# Mutating a nanobody against a Haemophilus epimerase

The target was a putative N-acetylmannosamine-6-phosphate 2-epimerase from Haemophilus influenzae. Its binding site lay mostly on loops mixing charged and hydrophobic residues. All structures and binding outcomes here were predicted computationally, not measured.

Target sequence: MSKLSYQEVLSQIQYGLISSCQPVDDGPMDKPEIVSAMAQASVMGGRSGLRIEGVDNLKATRPFVNVPIIGIVKRDLPDSPVRITPFLQDIEDLANAGADIIAVDGTSRPRPVDIESAVKKIHEMGCLAMADCSNLEEGLYCKALGFDIVGSTMSGYTGGAVPEEPDYQLVKDLKSAGCFVMAEGRYNTPELAKVAIEIGADCVTVGSALTRLEHIVSWFANSVKSAR

Starting nanobody: EVQLVESGGGVVQPGRSLRLSCAASGFKISSGRMHWVRQAPGKGLEWIGNIKRRGGTDYNPSLKSLVTISRDDSTNTLYLQMNSLRAEDTAIYYCARLIRIEKGDGPSYTISWGKGTLVTVSS

Here is the predicted structure of the unmutated complex.
């Protein structure tokens, strides 16, 4: 399959929905064939772009979909808070597995491989680079380094209590600064996902509300329980 | 009470192999992810790899060909096999239990560290 140009990829995702197909870790749906089915169903449901974690999951998915795929590798590192695509080999493996976009943690926190090396490697592999950021300063730094897409992904997830609402202000600030903006994090209803676009995001990613069944069931069960 | 006790360290010649052990108590070692980490003299911590609840392993790409992580659920023990040791592998080796607490959408971690075992690779 021929590789899409950078502009073709951006054009295809702009003003669209990205489905992040990441089941609960070690849960019953955490298998490549099931992740592939989630991805295919996502495409059938709204012609979504995709966000896929893990090289095996990406390999299982790529042959069955023709939409842009954002690839990541998540690693739990005892010596670093950075989880999203922390090593250069992860970038190479994702590109070879068919990612169009590779996302890395774009925060200023300690990491195994500096972020300048990461963006250079992503571009060397012919992929677009996405930075998962927590604030405006990080987003601007990553944009200056050459990241093609800046996400609000890490806002509310770098310590402390997780906010209830999406970080609307970060999306607005990144857009005003000239970034191509991926809104991500707590956009858990169709209305909230729509708001992301209305406030200026170029696209919106939704994960838990689409693909983490255990969480979705818990939300409904808790609400039902509270009626009494 | 969670306790992790590493053993098997010592002085070893370059090119040789060594197996480190980590005895766990206070929890089942198969209930979550277990990690190995090392710290060379004067350096920061370096993640070696982990073993997942179901037995799959992930490794630091720079070390992948040199190490193997395994566990024995019946003795509640984690292992690190190291091959073709070099002087730069001299370090204190720690096992760690990392528990990700997913409350709402937020990540939170609790890390239990062992005391470490020193490996010196020296002629």
């Amino acid at each position: 399959m021929s590789k899409l140009s950078y502009q073709e990829v951006l054009s295809q995702i702009q003003y669209g929905l990205i489905s992040s197909c990441q089941p609960v870790d070690d849960g019953p749906m955490d298998k490549p064939e099931i992740v592939s089915a989630m991805a295919q169903a996502s495409v059938m449901g709204g012609r979504s772009g995709l966000r896929i974690e893990g090289v095996d999951n990406l390999k299982a998915t790529r042959p069955f979909v023709n939409v842009p795929i954002i690839g990541i590798v998540k690693r739990d590192l005892p010596d670093s808070p950075v989880r999203i695509t922390p090593f250069l080999q992860d970038i190479e493996d994702l590109a070879n597995a068919g990612a169009d976009i590779i996302a890395v943690d774009g925060t200023s926190r300690p990491r195994p491989v500096d972020i300048e090396s990461a963006v250079k490697k992503i571009h060397e592999m012919g992929c677009l680079a996405m930075a998962d950021c927590s604030n405006l300063e990080e987003g601007l730094y990553c944009k200056a380094l050459g990241f093609d897409i800046v996400g609000s992904t890490m806002s509310g997830y770098t310590g402390g209590a997780v906010p209830e609402e999406p970080d609307y202000q970060l999306v607005k600030d990144l857009k005003s600064a000239g970034c191509f903006v991926m809104a991500e994090g707590r956009y858990n209803t169709p209305e909230l996902a729509k708001v992301a676009i209305e406030i200026g995001a170029d696209c919106v990613t939704v994960g838990s509300a689409l693909t983490r069944l255990e969480h979705i069931v818990s939300w409904f069960a808790n609400s039902v329980k509270s009626a009494r | 009470e969670v306790q992790l006790v590493e053993s098997g360290g010592g002085v070893v010649q370059p090119g040789r192999s060594l197996r480190l052990s980590c005895a766990a108590s206070g929890f089942k070692i198969s209930s979550g992810r277990m990690h190995w980490v090392r710290q060379a003299p004067g350096k920061g911590l370096e993640w070696i790899g982990n073993i997942k609840r179901r037995g799959g392993t992930d490794y630091n790409p720079s070390l992948k060909s040199l190490v193997t992580i395994s566990r024995d659920d019946s003795t509640n023990t984690l292992y690190l096999q190291m091959n073709s040791l070099r002087a730069e592998d001299t370090a204190i080796y720690y096992c760690a239990r990392l528990i990700r607490i997913e409350k709402g959408d937020g990540p939170s971690y609790t890390i239990s560290w062992g005391k470490g075992t020193l490996v010196t690779v020296s002629s």

Numbering is sequential along each chain, not an antibody scheme. Mutated residues are always the binder's, and their contact partners the target's. Each mutant was made from the working design, the best so far, and compared with it.

## Arg100 to His, Tyr109 to His

In CDR3, the third binding loop, Arg100 formed a salt bridge with target Asp76 beside positively charged Arg83; Tyr109 had no stable partner. Predicted binding was weaker. No reliable pose emerged, so losing the bridge was only a possible cause.

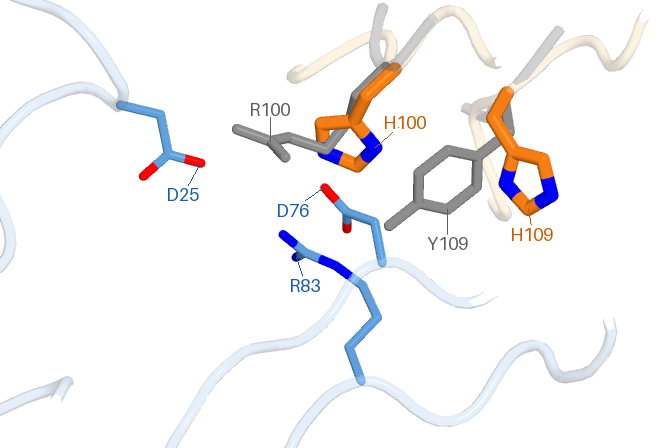
Arg100 to His and Tyr109 to His near target Asp25, Asp76 and Arg83, with old side chains gray, new ones orange and target residues blue. Only one of the repeated predictions is pictured each time, with dashes for its possible hydrogen bonds; the text counts only contacts that most of the models share.

## Arg54 to His, Arg100 to His, Asp105 to Trp, Tyr109 to Gln

Arg54 in CDR2 hydrogen-bonded to the target backbone at Asp26 and Gly27, while Asp105 in CDR3 touched Tyr157. This mutant was expected to bind about as tightly. His54 still held Asp26, His100 bonded to Arg83 and Trp105 to His215, perhaps offsetting the lost salt bridge.

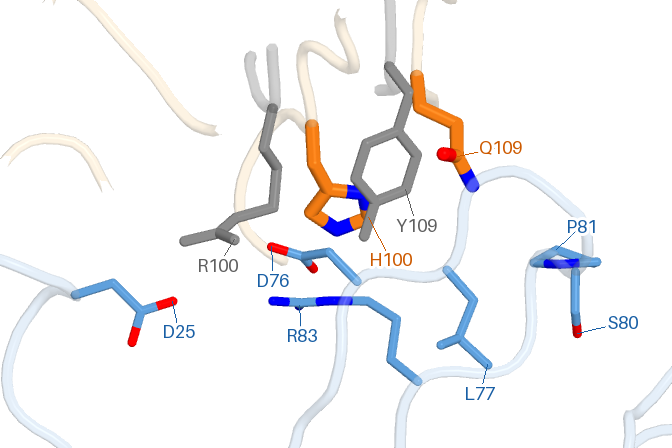
Arg100 to His and Tyr109 to Gln near target Asp76, Leu77 and Arg83.

## Arg33 to His, Asn50 to His, Glu102 to His, Asp105 to Leu

Arg33 in CDR1 bridged target Asp26 and Asp76, Asn50 grazed Asp76, Glu102 faced Asp25, and Asp105 touched Tyr157. The prediction was reduced binding. The pose was uncertain, but mostly neutral histidine would replace arginine's salt bridges poorly.

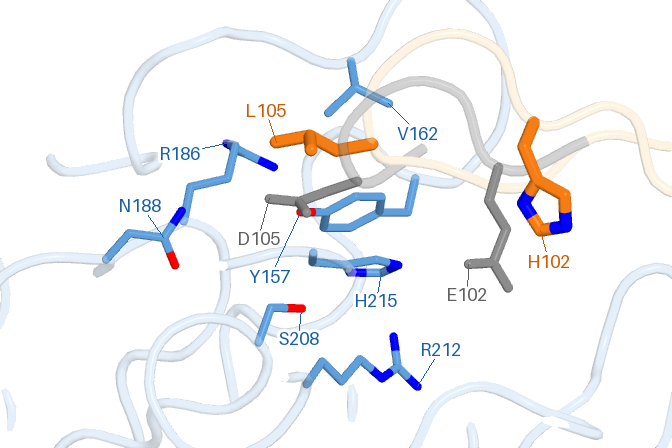
Asp105 to Leu and Glu102 to His near target Tyr157, Arg212 and His215.

## Leu98 to Trp, Asp105 to Trp

Leu98 in CDR3 rested on target Pro78, and Asp105 on Tyr157. Modelled binding was weaker, with no dependable pose. Tryptophan may have been too bulky beside Pro78.

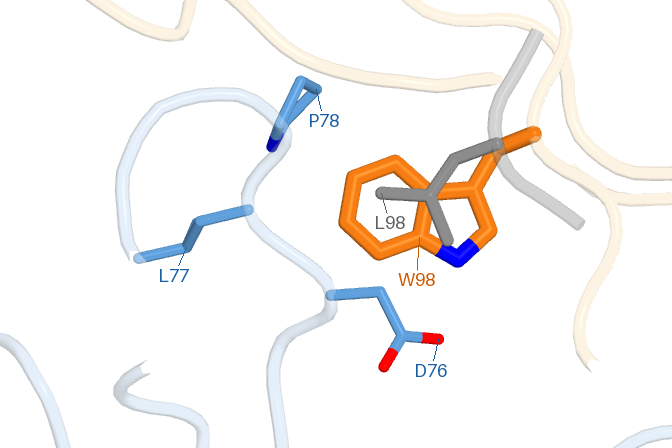
Leu98 to Trp near target Asp76, Leu77 and Pro78.

## Arg100 to Phe, Asp105 to Trp

Aromatic rings replaced the charged residues touching target Asp76, Arg83 and Tyr157. Looser binding was expected. Phenylalanine cannot form a salt bridge, though the uncertain pose left the cause open.

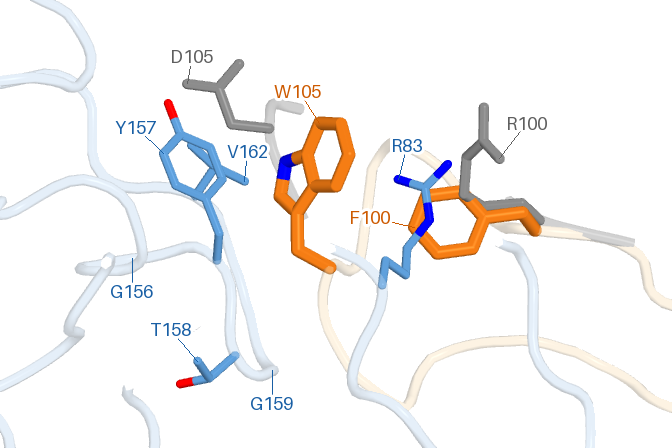
Asp105 to Trp and Arg100 to Phe near target Arg83 and Tyr157, with the old binder superimposed.

## Arg33 to Tyr, Arg100 to Trp, Asp105 to Thr, Pro107 to Phe

Both arginines paired with target Asp76, while Asp105 and Pro107 touched Tyr157. The prediction was little change. Tyr33 hydrogen-bonded to Asp25 and Asp26, Trp100 lay against Arg83, and Thr105 and Phe107 reached Val162. These contacts and new salt bridges elsewhere may have compensated.

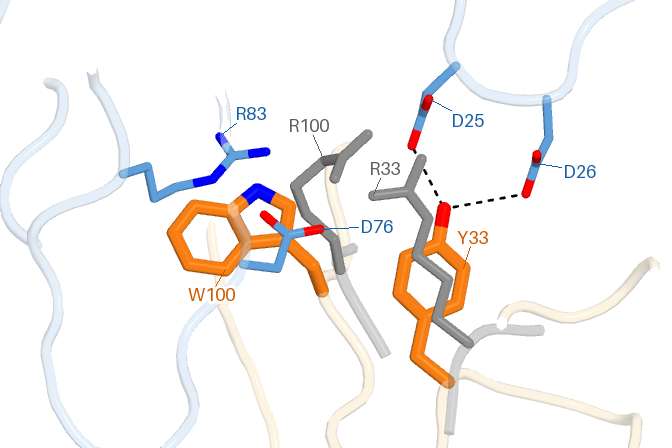
Arg33 to Tyr and Arg100 to Trp near target Asp25, Asp26, Asp76 and Arg83.

## Arg100 to Tyr, Gly106 to Val

Arg100 bridged to target Asp76, and Gly106 brushed Tyr157 and Val162. Computed binding was weaker. Without a trustworthy pose, lost charge and lost loop flexibility both remained plausible causes.

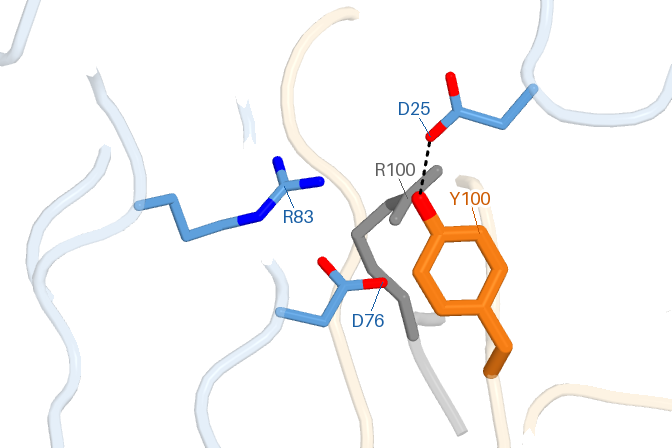
Arg100 to Tyr near target Asp25, Asp76 and Arg83.

## Arg33 to Gln, Tyr109 to Arg

Arg33 paired with target Asp26 and Asp76, whereas Tyr109 lacked a lasting contact. This mutant was expected to bind far more tightly and became the working design. Gln33 hydrogen-bonded to Asp76, Arg109 reached the backbone of Leu77 and Ser80, and binder Asp58 gained a salt bridge with Arg75. Arginine's long, hydrogen-donating side chain suits exposed backbone carbonyls and may have anchored this loop, but neither mutation was tested alone.

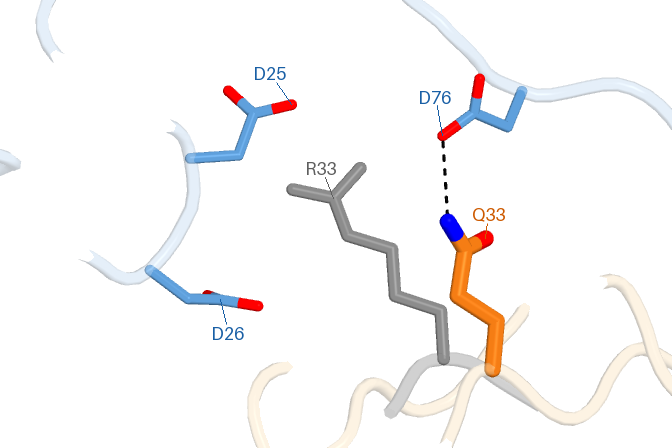
Arg33 to Gln near target Asp25, Asp26 and Asp76.

## Gln33 to Lys, Lys52 to Gln, Arg100 to Met, Ile111 to Tyr

Gln33 bonded to target Asp76, Lys52 grazed Asp26, Arg100 touched Arg83, and Ile111 sat on Pro78. The prediction was reduced binding. Lys33 bridged to Asp76, but the pose shifted, Met100 found no partner and binder Arg109 released Leu77, losses that perhaps outweighed the bridge.

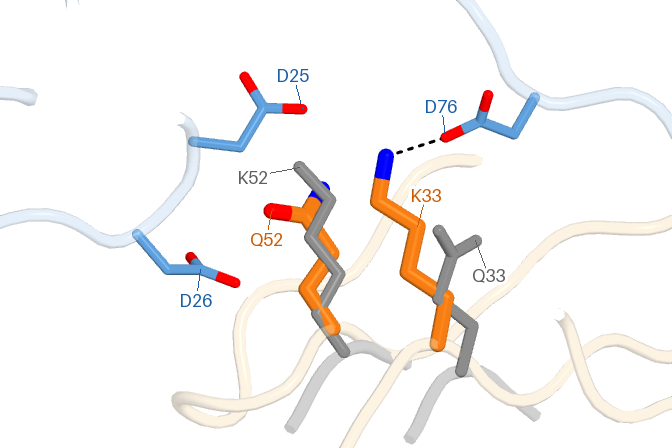
Gln33 to Lys and Lys52 to Gln near target Asp25, Asp26 and Asp76.

## Arg54 to Lys, Asp58 to Ile, Leu98 to Lys, Pro107 to Trp

Arg54 held target Asp26, Asp58 paired with Arg75, Leu98 touched Asp76 and Pro78, and Pro107 met Tyr157 and Val162. Predicted binding was far weaker, with no reliable pose. Removing a salt bridge and placing charge beside Pro78 could both have hurt.

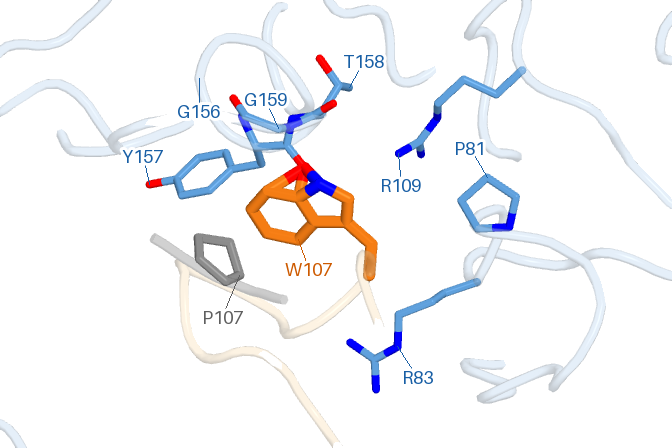
Pro107 to Trp near target Pro81, Arg83 and Tyr157, with the old binder superimposed.

## Lys52 to Arg, Arg54 to Tyr

In CDR2, Lys52 skimmed target Asp26 and Arg54 bonded to its backbone. About equal binding was expected. Arg52 found no steady partner and Tyr54 simply leaned on Asp26, suggesting that the hydrogen bond was dispensable.

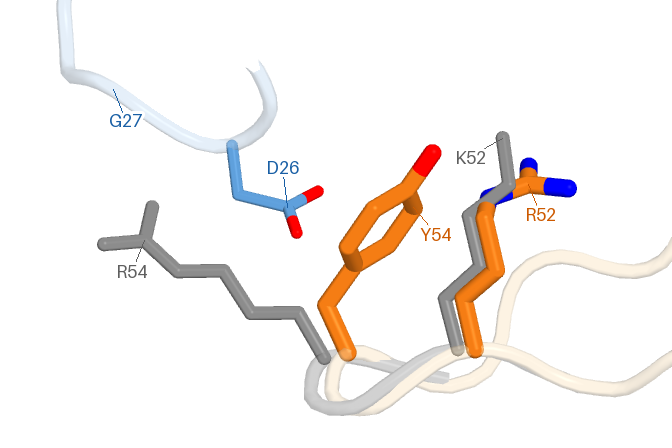
Arg54 to Tyr and Lys52 to Arg near target Asp26 and Gly27.

## Gln33 to Glu, Arg54 to Tyr, Gly56 to Arg, Arg109 to Gln

Gln33 and Arg109 held the target's Asp76 loop, Arg54 held Asp26, and Gly56 was free. The prediction was reduced binding. Arg56 bridged to Asp30, but Glu33 put negative charge beside Asp76 and Gln109 lacked arginine's backbone bonds, both likely penalties.

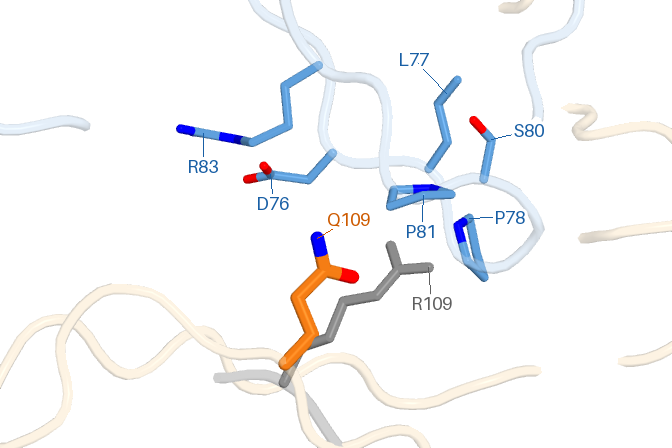
Arg109 to Gln near target Leu77, Ser80 and Arg83.

## Arg54 to Tyr, Lys103 to Asp, Gly104 to Asp, Gly106 to Tyr

Arg54 held target Asp26, while the three CDR3 residues made little or no contact. Modelled binding was slightly stronger, and all four mutations were kept. Tyr106 nestled against Ile84, Thr153, Met154 and Tyr157, the Asp103 backbone bonded to His215, and binder Asp105 bridged to Arg212. A better-seated CDR3 probably helped.

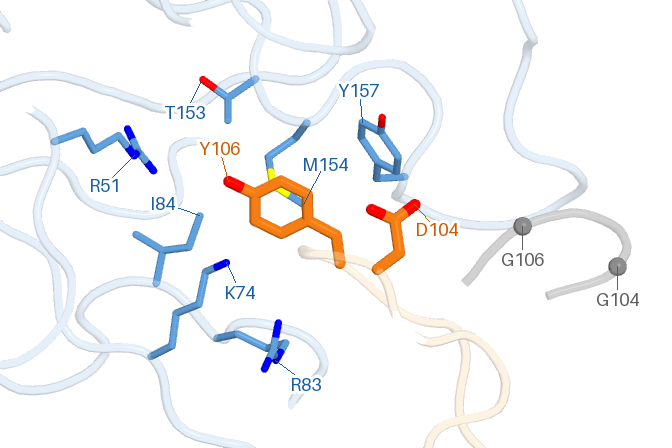
Gly106 to Tyr and Gly104 to Asp near target Ile84, Met154 and Tyr157, with the old binder superimposed.

## Gln33 to Glu, Asp103 to Pro, Pro107 to Gly, Ile111 to Val

Gln33 bonded to target Asp76 and Asp103 to His215; Pro107 grazed Arg83 and Ile111 touched Pro78. Looser binding was expected. Val111 kept its contact, but Glu33 faced Asp76 and Pro103 lost His215, suggesting charge repulsion and a disturbed loop.

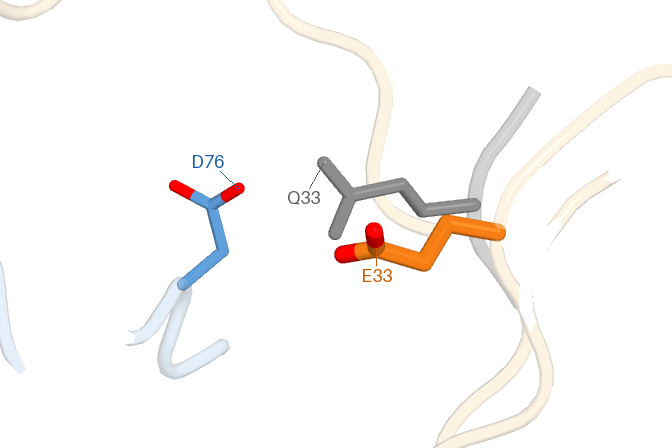
Gln33 to Glu near target Asp76.

## Lys52 to Arg, Pro107 to Gly

Lys52 had no stable partner, and Pro107 brushed target Arg83. The prediction was reduced binding, although Arg52 gained a salt bridge with Asp26. Since Arg52 had been tolerated earlier, glycine loosening CDR3 was the likelier cause.

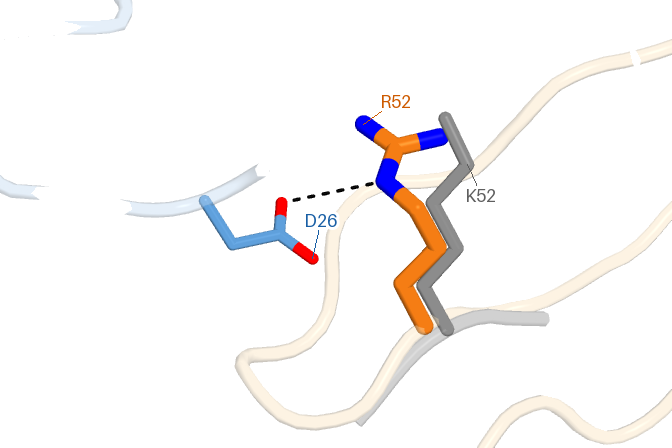
Lys52 to Arg near target Asp26.

## Asp104 to Gly, Tyr106 to His

Asp104 skimmed target Arg212 and His215, while Tyr106 covered the patch around Met154. Computed binding was slightly stronger, making this the working design. Gly104 stayed peripheral and His106 touched only Met154 and Tyr157, so the contacts did not explain the gain.

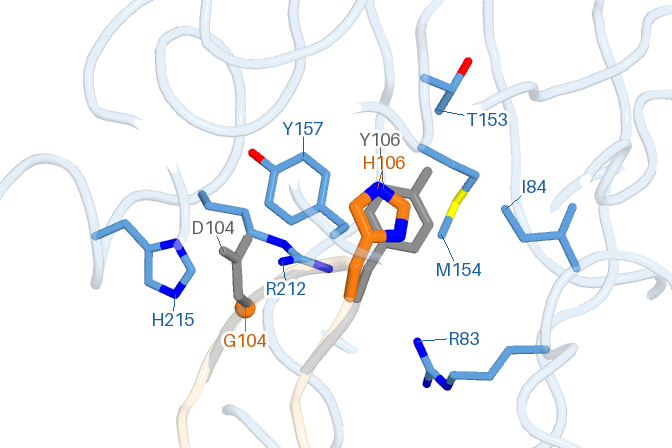
Tyr106 to His and Asp104 to Gly near target Met154, Tyr157, Arg212 and His215.

## Lys28 to Thr, Gln33 to Tyr, Leu98 to Ile, Pro107 to Gly

Lys28 in CDR1 was free, Gln33 and Leu98 touched target Asp76, and Pro107 rested on Arg83. Far weaker binding was expected. Tyr33 bonded to Asp26 instead, Gly107 lost contact, and binder Arg100 and His106 released Asp25 and Met154, respectively. Losing glutamine's bond and proline's rigidity together may have been costly.

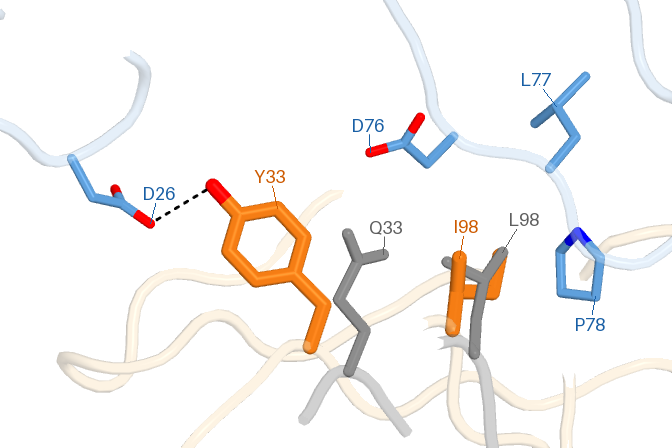
Leu98 to Ile and Gln33 to Tyr near target Asp26, Asp76 and Pro78.

## Ser108 to Pro, Ile111 to Val

In CDR3, Ser108 lacked a partner and Ile111 touched target Pro78. The prediction was essentially unchanged binding. Pro108 stayed free, and the smaller valine still reached Pro78, which apparently sufficed.

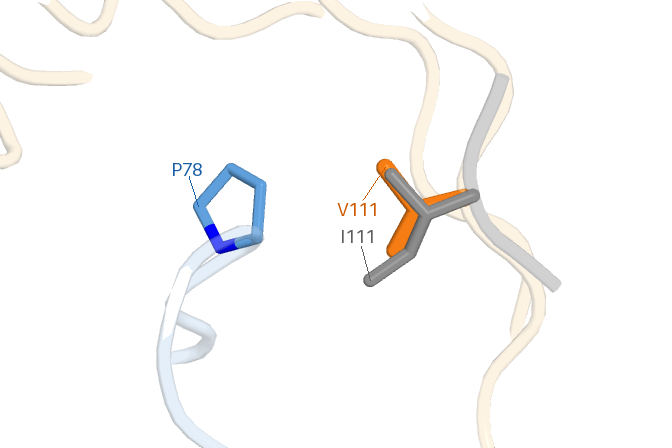
Ile111 to Val near target Pro78.

## Lys52 to Arg, Ile99 to Val

Neither old residue steadily touched the target. Predicted binding was about the same. Arg52 again bridged to Asp26, suggesting that this pairing added little.

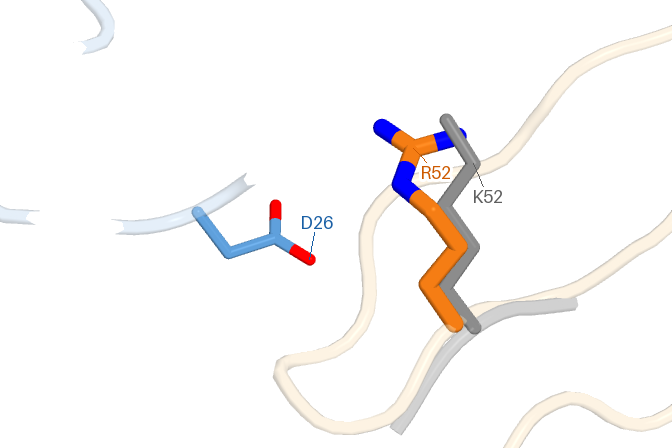
Lys52 to Arg near target Asp26.

## What the predictions favored

The best design, predicted to bind far more tightly than the start, carried Arg33 to Gln, Arg54 to Tyr, Lys103 to Asp, Gly106 to His and Tyr109 to Arg.

Final sequence: EVQLVESGGGVVQPGRSLRLSCAASGFKISSGQMHWVRQAPGKGLEWIGNIKRYGGTDYNPSLKSLVTISRDDSTNTLYLQMNSLRAEDTAIYYCARLIRIEDGDHPSRTISWGKGTLVTVSS

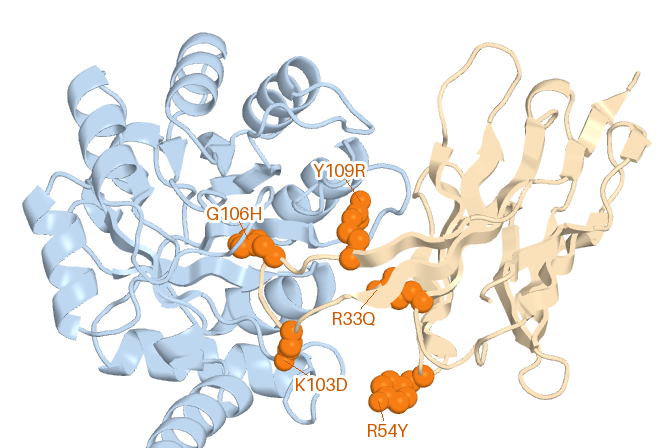
The final complex, with the target pale blue, the binder pale orange and side chains differing from the start as orange spheres.

The predictions favored surrounding target Pro78 with largely hydrophobic side chains, here binder His35, Val37, Trp47, Ile111 (or valine) and Trp113. Polar contacts secured the same loop: neutral Gln33 on target Asp76, Arg109 on its backbone, and Asp58 against Arg75. Smaller gains accompanied a ring at binder position 106 against target Met154 and Tyr157, with binder Asp105 finally pairing with Lys74 and Arg212.

The predictions disfavored glutamate at binder position 33, glycine at 107 and the replacements tried for Leu98, and no mutant lacking Arg100 improved. Because mutations always came in groups, each of these preferences remained an inference.